# Nanobody replacements against a CRM domain protein

The target is a CRM domain-containing protein from Leptotrichiaceae, and the sequence here may be one domain of it.

Target sequence: MNSKERNFLRKRAHGLEPVVRVGKEGLTDMVIESIKSYIEKNELMKVKLLQNSLEDVNIELINEIETKAKCFFVGSVGKVMIFFKEKRDKNKLGEITKEFIEFKKKWREINE

The binder is a 112-residue nanobody that starts as: EVQLVESGGGLVQAGGSLRLSCVASGITIKDRKMAWYRQPPGNERDWVATIEDDETYYADSVKGRFTVSRDNAKNTLYLQMNSLEPEDTATYYCWDFDEMIWGQGTLVTVSS

Backbone model:
Amino acid sequence: MNSKERNFLRKRAHGLEPVVRVGKEGLTDMVIESIKSYIEKNELMKVKLLQNSLEDVNIELINEIETKAKCFFVGSVGKVMIFFKEKRDKNKLGEITKEFIEFKKKWREINE
Amino acid sequence: EVQLVESGGGLVQAGGSLRLSCVASGITIKDRKMAWYRQPPGNERDWVATIEDDETYYADSVKGRFTVSRDNAKNTLYLQMNSLEPEDTATYYCWDFDEMIWGQGTLVTVSS
């Protein structure tokens, strides 16, 4: 995923509310399962690191979420991280995956 | 199909060095976000290093000793491991963030 694709998804995430929060206990199995379940259905989400967390957003936390919840980090604003999971079953595409596919297609046409 | 194949593992004495390779097929690794993870015997997989574009990131336990790099011409990701310690004993895995796939792993054993 290139920077323009990430920027498109970050802009699309504008106005979404965080749906999963990470507190002082960190990435528990319950937190990971909540992220995995939500993003599989909804494709794009915000995850918030609560004020009582001992760490700020960092690459180890981001990579752990990505590998355990099988999603892709597209950006962060303060303690809010944004993740995306593209639907791969063409018969079950959500609205965000459809928009993303159109964006990639339009971008390719402009640069050909 | 996309495949990642790790190699270069083996038995090495403490203080020694090894270079691991991850050969990719079905994708072009240039500019992709990729990582090395390791699984010590009887433990979960731990993050080791990430590369995205020309930026590299390391776990605290390996900083200054390990270096991640890639050779775009050979479509290969590398992990140079120096000053190896017995606690570095693990199966090392390559991960691609876009395809969300693991390689099969390569075993590194560090003896005292």

The site spans target helix residues R6, I59, N63, E66 and T67, strand residues F72 and F84, and loop residues M1, N2, K70, C71, K85, E86 and R88. All structures and outcomes here are computed, so experiments might show something different.

Numbering runs sequentially along each chain, without an antibody scheme. Below, residues belong to the binder unless marked as the target's. Each variant is made from and compared with the running best, initially the starting design.

## Variant 1: T50->A/F97->Q

T50->A/F97->Q comes out far behind in the prediction. In the starting design, T50 in CDR2 hydrogen-bonds to target N63, and F97 in CDR3 lies against target N63, E66 and F72. Losing the hydroxyl, the aromatic ring or both may undermine this patch, but the variant cannot be placed reliably.

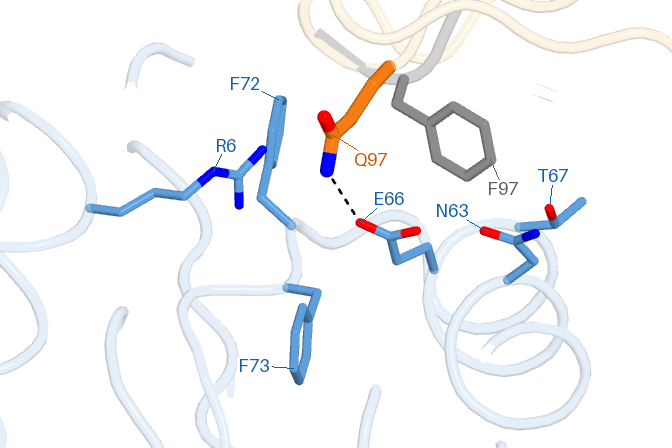
F97->Q near target N63, E66 and F72, with the old side chain gray, the new one orange and target residues blue. These views use one predicted model apiece and draw its polar contacts as dashes; some don't hold up in repeat predictions, and the text doesn't count them.

## Variant 2: D98->V/E99->D

The predicted effect of D98->V/E99->D in CDR3 is neutral, and the starting design stays. V98 gives up aspartate's contact with target F72 and its hydrogen bond to the target M1 backbone. The links to target R88 survive, as a backbone hydrogen bond from V98 and a salt bridge from D99, which may be why little changes.

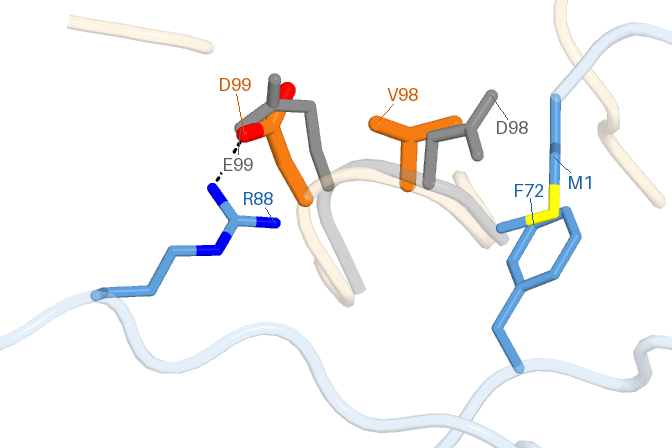
D98->V/E99->D beside target M1, F72 and R88.

## Variant 3: K33->R/E99->L

With K33->R/E99->L, the nanobody is expected to be a much weaker binder. K33 in CDR1 normally forms a salt bridge with target E66, as E99 does with target R88. Leucine cannot pair with a charge, and arginine's bulkier tip may fit poorly. Without a dependable pose, neither explanation can be checked.

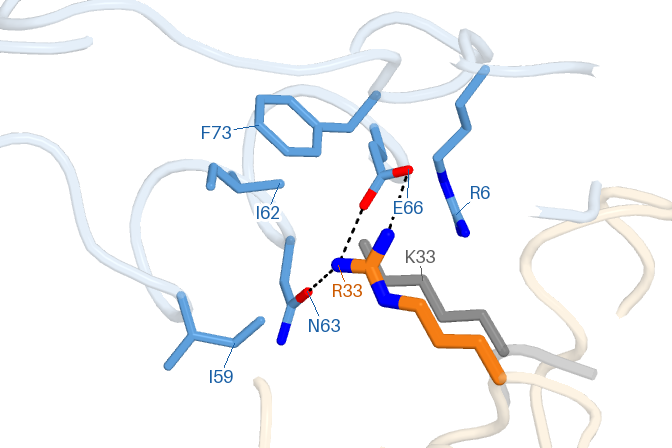
K33->R among target R6, N63 and E66.

## Variant 4: D53->N/M100->Y

D53->N/M100->Y comes out ahead in the prediction and becomes the running best. Y100 in CDR3 keeps methionine's packing against target K70 and C71, reaches target K85 and hydrogen-bonds to the target E86 backbone. In CDR2, N53 only grazes target M1, where D53 has no lasting contact.

Elsewhere, D98 loses its bond to target M1, and K33 sits near the like-charged target R6. Tyrosine's broad ring and hydroxyl plausibly outweigh these costs, though its contribution is not isolated.

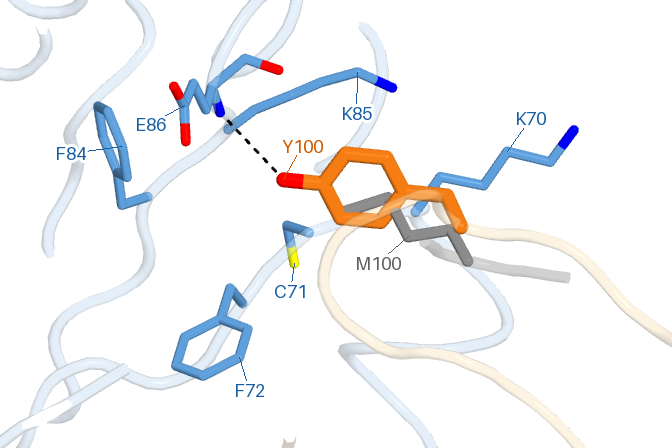
M100->Y beside target K70, C71, K85 and E86.

## Variant 5: Y57->H/Y100->V

For Y57->H/Y100->V, the predicted effect is strongly negative. Y57 in CDR2 rests on target I59 in the running best, and histidine offers a smaller, more polar ring. Valine is probably too short to span target K70 and K85, and it lacks a hydroxyl for the target E86 backbone. The new contacts are uncertain.

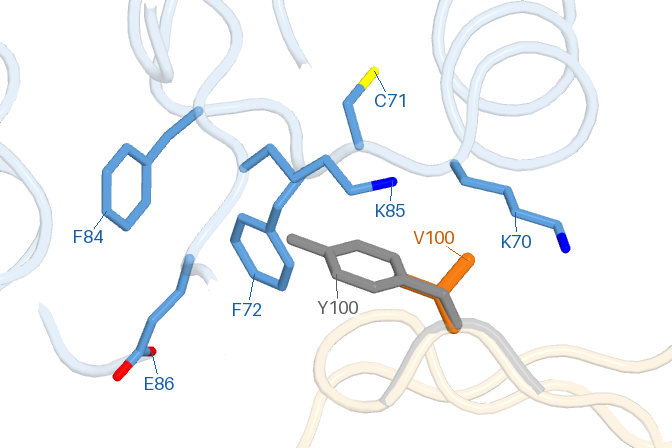
Y100->V laid onto the earlier design's pose, near target K70, K85 and E86.

## Variant 6: D98->R/Y100->K

D98->R/Y100->K falls far behind in the prediction, with no trustworthy placement. Beforehand, the D98 backbone bonds to target R88, and Y100 lies along target K70 and K85. Both replacements bring positive charge to this basic patch, so repulsion is a reasonable inference.

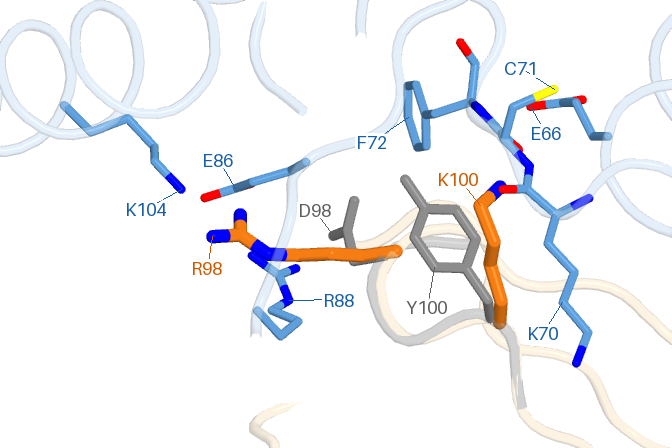
D98->R/Y100->K overlaid on the earlier design's pose, near target K70, E86 and R88.

## Variant 7: D98->Y/Y100->R

D98->Y/Y100->R is expected to give a far weaker binder. Y98 keeps the backbone bond to target R88 and meets target F72. R100 hydrogen-bonds to the target K70 backbone, but loses tyrosine's contacts with target C71 and E86 and puts its charge near target K85 and R88. Framework Y37 and F97 also let go of target N63. Repulsion and a disturbed helix contact may both contribute.

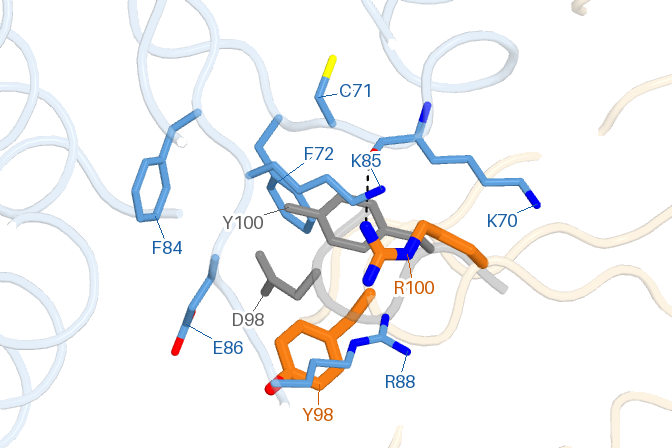
D98->Y/Y100->R with target K70, F72, K85 and R88.

## Variant 8: F97->L/E99->S

The predicted effect of F97->L/E99->S is negative. L97 still meets target E66 and F72 but no longer target N63, and S99 trades the salt bridge with target R88 for a faint touch. Y37 and T50 lose their hydrogen bonds to target N63, and Y100 leaves target K85. The smaller side chains seem to loosen the wider interface.

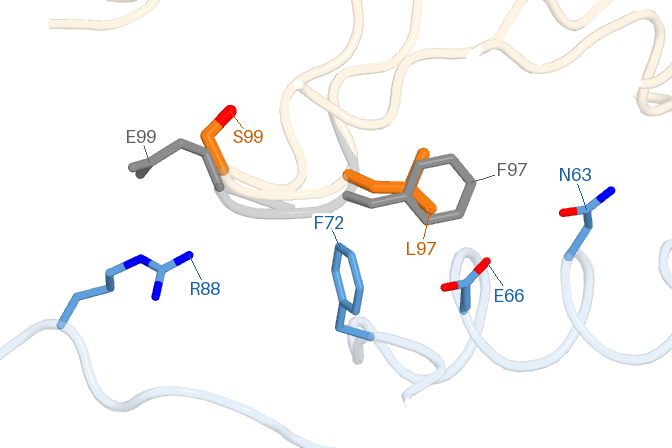
F97->L/E99->S near target N63, E66, F72 and R88.

## Variant 9: R32->E/D98->I

R32->E/D98->I is expected to be a stronger binder and is carried forward. Position 32 in CDR1 has no persistent contact before or after, and I98 keeps the backbone bond to target R88. Meanwhile, framework W47 loses contact with target E60, T50 its bond to target N63, and Y57 its packing with target I59. The contacts do not explain the gain.

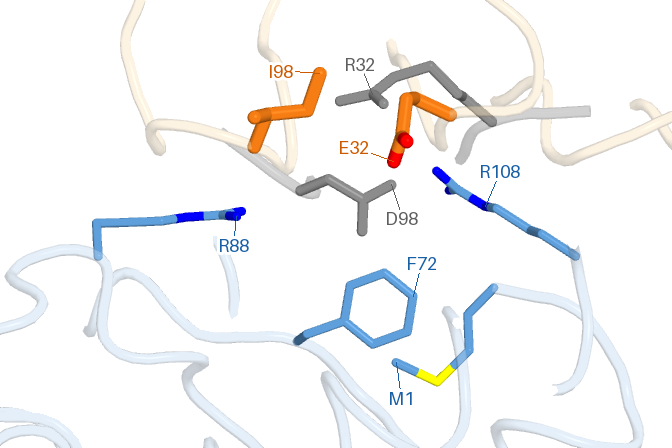
R32->E/D98->I with target M1, F72, R88 and R108.

## Variant 10: N53->W/W95->S

The prediction puts N53->W/W95->S far behind. In the current running best, N53 hydrogen-bonds to the target M1 backbone, and W95 in CDR3 covers target T67. Tryptophan may crowd the target's amino terminus, while serine removes a broad packing surface. No reliable complex emerges to distinguish these possibilities.

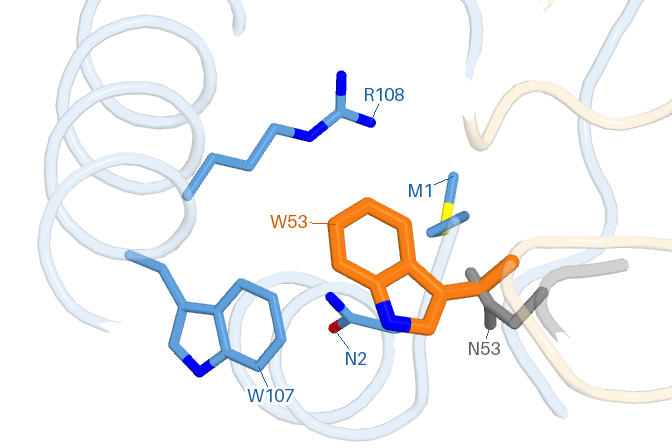
N53->W near target M1, N2, W107 and R108.

## Variant 11: W95->S/F97->R

W95->S/F97->R has a strongly negative predicted effect. It removes the rings that sit against target T67, E66 and F72, and the resulting pose is uncertain. A small polar side chain and a flexible charged one probably cannot reproduce that aromatic surface.

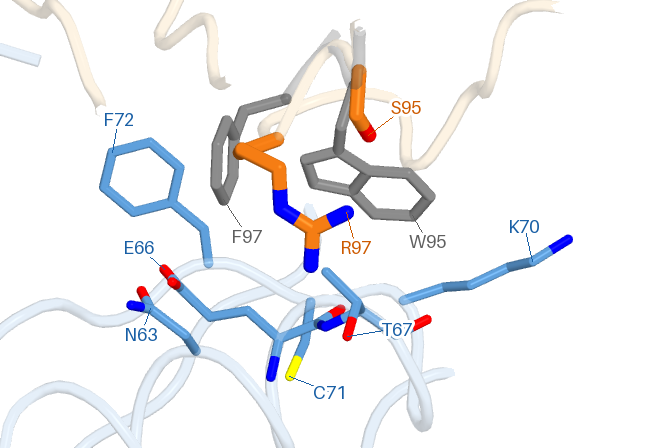
W95->S/F97->R laid onto the earlier design's pose, near target E66, T67 and F72.

## Variant 12: K33->N/F97->Y

A much weaker binder is expected from K33->N/F97->Y. Both original residues touch target E66 and F72, with K33 supplying the salt bridge. Short, neutral asparagine cannot keep that charge pair, whereas tyrosine retains a ring. This points toward position 33, but the replacements come together and yield no convincing pose.

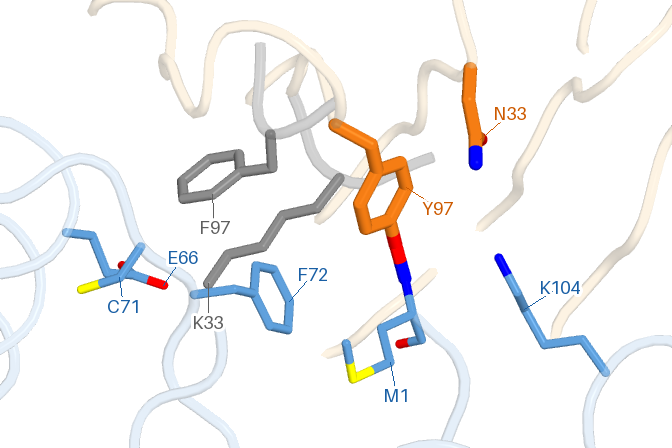
K33->N/F97->Y beside target E66, C71 and F72.

## Variant 13: K30->E/I98->R

K30->E/I98->R comes out behind in the prediction. Position 30 in CDR1 makes no steady contact in either form. R98 preserves the backbone bond to target R88 but sets a like charge beside it, a plausible penalty. Contacts also shift: T50 regains target N63, Y57 regains target I59, W47 trades target N63 for target E60, and E52 loses its bond to target M1.

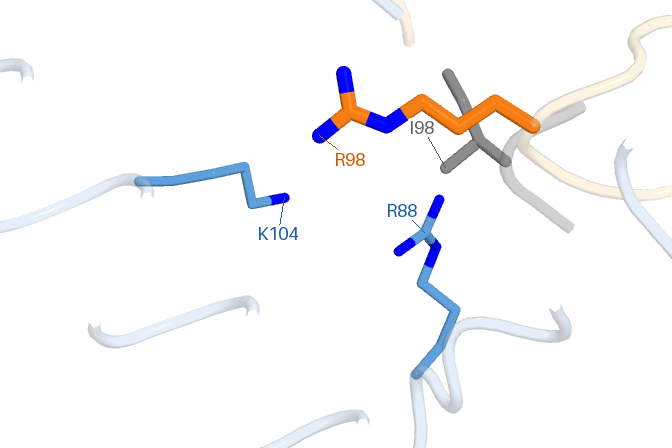
I98->R near target R88 and K104.

## Variant 14: W95->T/Y100->R

The predicted effect of W95->T/Y100->R is large and negative. Threonine offers much less surface than W95 presents to target T67, and arginine replaces a ring lying against target K70, C71 and K85. Lost packing and repulsion are both plausible, though the variant's placement is unresolved.

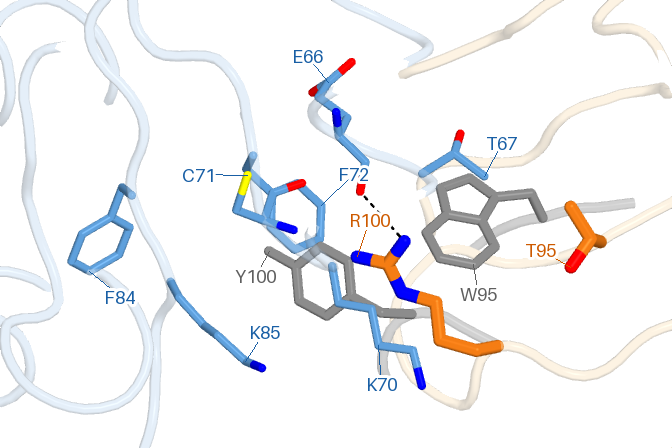
W95->T/Y100->R with target T67, K70, C71 and K85.

## Variant 15: E99->D/Y100->E

E99->D/Y100->E lands far behind in the prediction. Position 99 only brushes target R88 before and after. E100 forms salt bridges with target K85 and R88 and still touches target K70, but loses tyrosine's packing against target C71 and K85. Y37 and W47 even gain hydrogen bonds to the target helix. Complementary charge apparently cannot substitute for the ring, although D99 may share the cost.

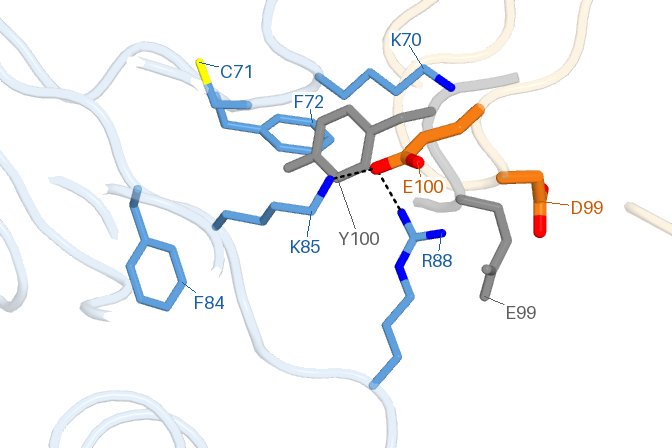
E99->D/Y100->E beside target K70, K85 and R88.

## Variant 16: N53->L/I98->L

N53->L/I98->L is expected to be a far weaker binder. L53 rests against target N2 in place of asparagine's bond to the target M1 backbone. L98 touches target R88 without the former backbone bond, while E99 regains its salt bridge there. Exchanging hydrogen bonds for nonpolar contact may suit these loops poorly.

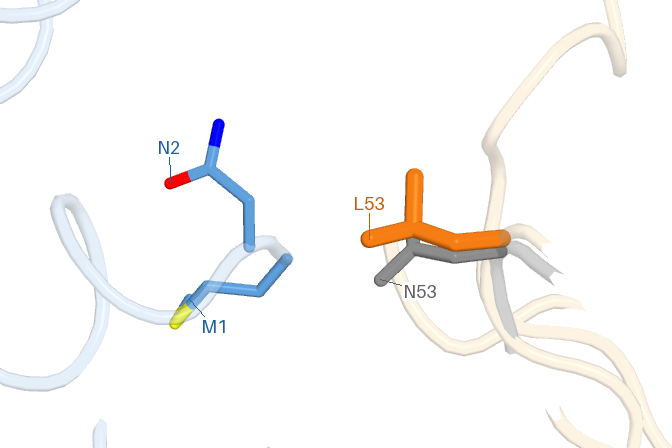
N53->L next to target M1 and N2.

## Variant 17: E52->D/F97->Y

E52->D/F97->Y has a positive predicted effect and becomes the running best. The shorter D52 in CDR2 keeps both the salt bridge with target R6 and the bond to the target M1 backbone. Y97 preserves the packing against target E66 and F72 and adds a hydrogen bond to target E66, while framework E44 loses a salt bridge with target K68.

The new hydroxyl may help, but neither replacement is tested alone. The same tyrosine appears in variant 12, which strengthens the suspicion that losing K33 is the problem there.

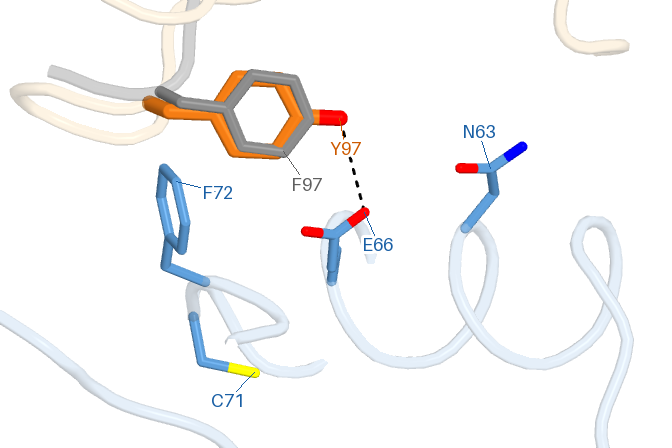
F97->Y among target N63, E66, C71 and F72.

## Variant 18: D31->Y/W95->E

D31->Y/W95->E comes out far behind in the prediction and has no settled pose. D31 in CDR1 only skims target M1, and tyrosine adds bulk there. Glutamate puts a charge where W95 covers target T67, which could sacrifice packing and carry a cost for shedding water.

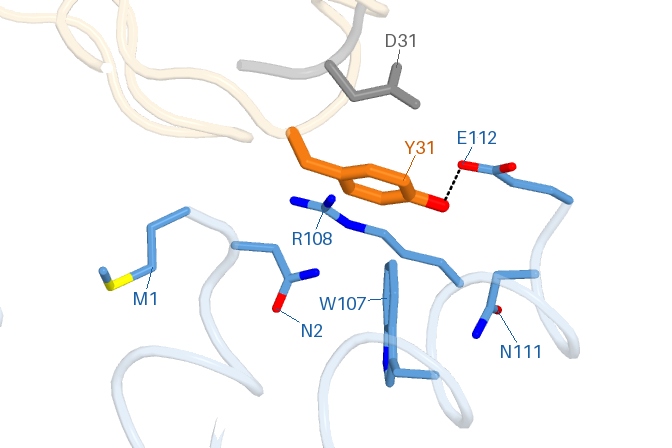
D31->Y near target M1, N2, W107 and R108.

## Variant 19: D52->N/Y100->I

For D52->N/Y100->I, the predicted effect is heavily negative. Asparagine removes the charge that pairs with target R6, and branched isoleucine lacks the flat face that tyrosine offers target K70, C71 and K85. Either loss could matter, and the complex is too uncertain to tell.

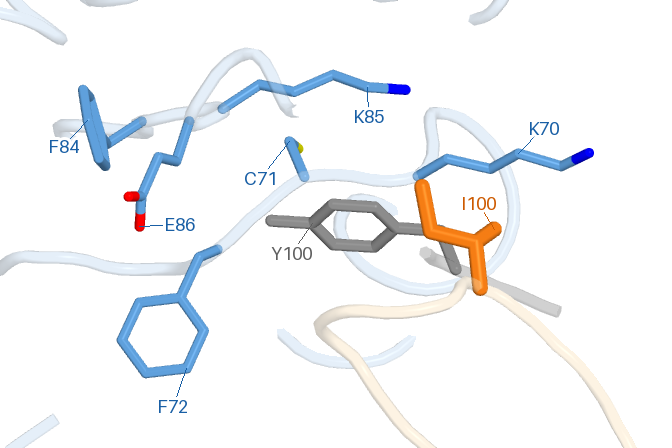
Y100->I beside target K70, C71 and K85.

## The overall best design

Variant 17 is the overall best and comes out far ahead of the start in the prediction. It carries R32->E/E52->D/D53->N/F97->Y/D98->I/M100->Y, and its interface is modelled with confidence.

Final sequence: EVQLVESGGGLVQAGGSLRLSCVASGITIKDEKMAWYRQPPGNERDWVATIDNDETYYADSVKGRFTVSRDNAKNTLYLQMNSLEPEDTATYYCWDYIEYIWGQGTLVTVSS

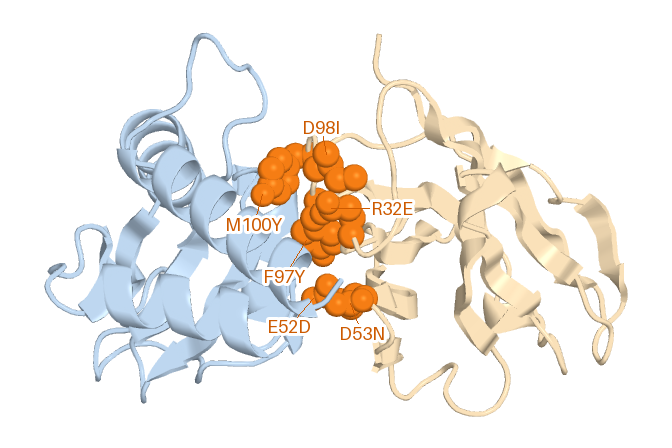
The final complex, with the target pale blue, the binder pale orange and side chains that differ from the start as orange spheres.

## What this target wants from a binder

The predictions favor an aromatic CDR3: W95 on target T67, Y97 against target E66 and F72, and Y100 across target K70, C71 and K85. Framework Y37, W47 and W102 extend that surface over target I59, N63 and T67. They also favor lysine at 33 for target E66 and an acid at 52 for target R6. Position 98 bonds to target R88 through its backbone and seems to tolerate aspartate, valine or isoleucine. E99 lies against target R88, and N53 is retained near the target's amino terminus.

The predictions disfavor removing the rings at 95, 97 or 100, even for an acid at 100 that makes salt bridges. They also disfavor positive charge at 98 or 100, replacing K33, and large nonpolar residues at 53. Because every variant pairs two replacements, these preferences are inferences, firmest where several variants agree.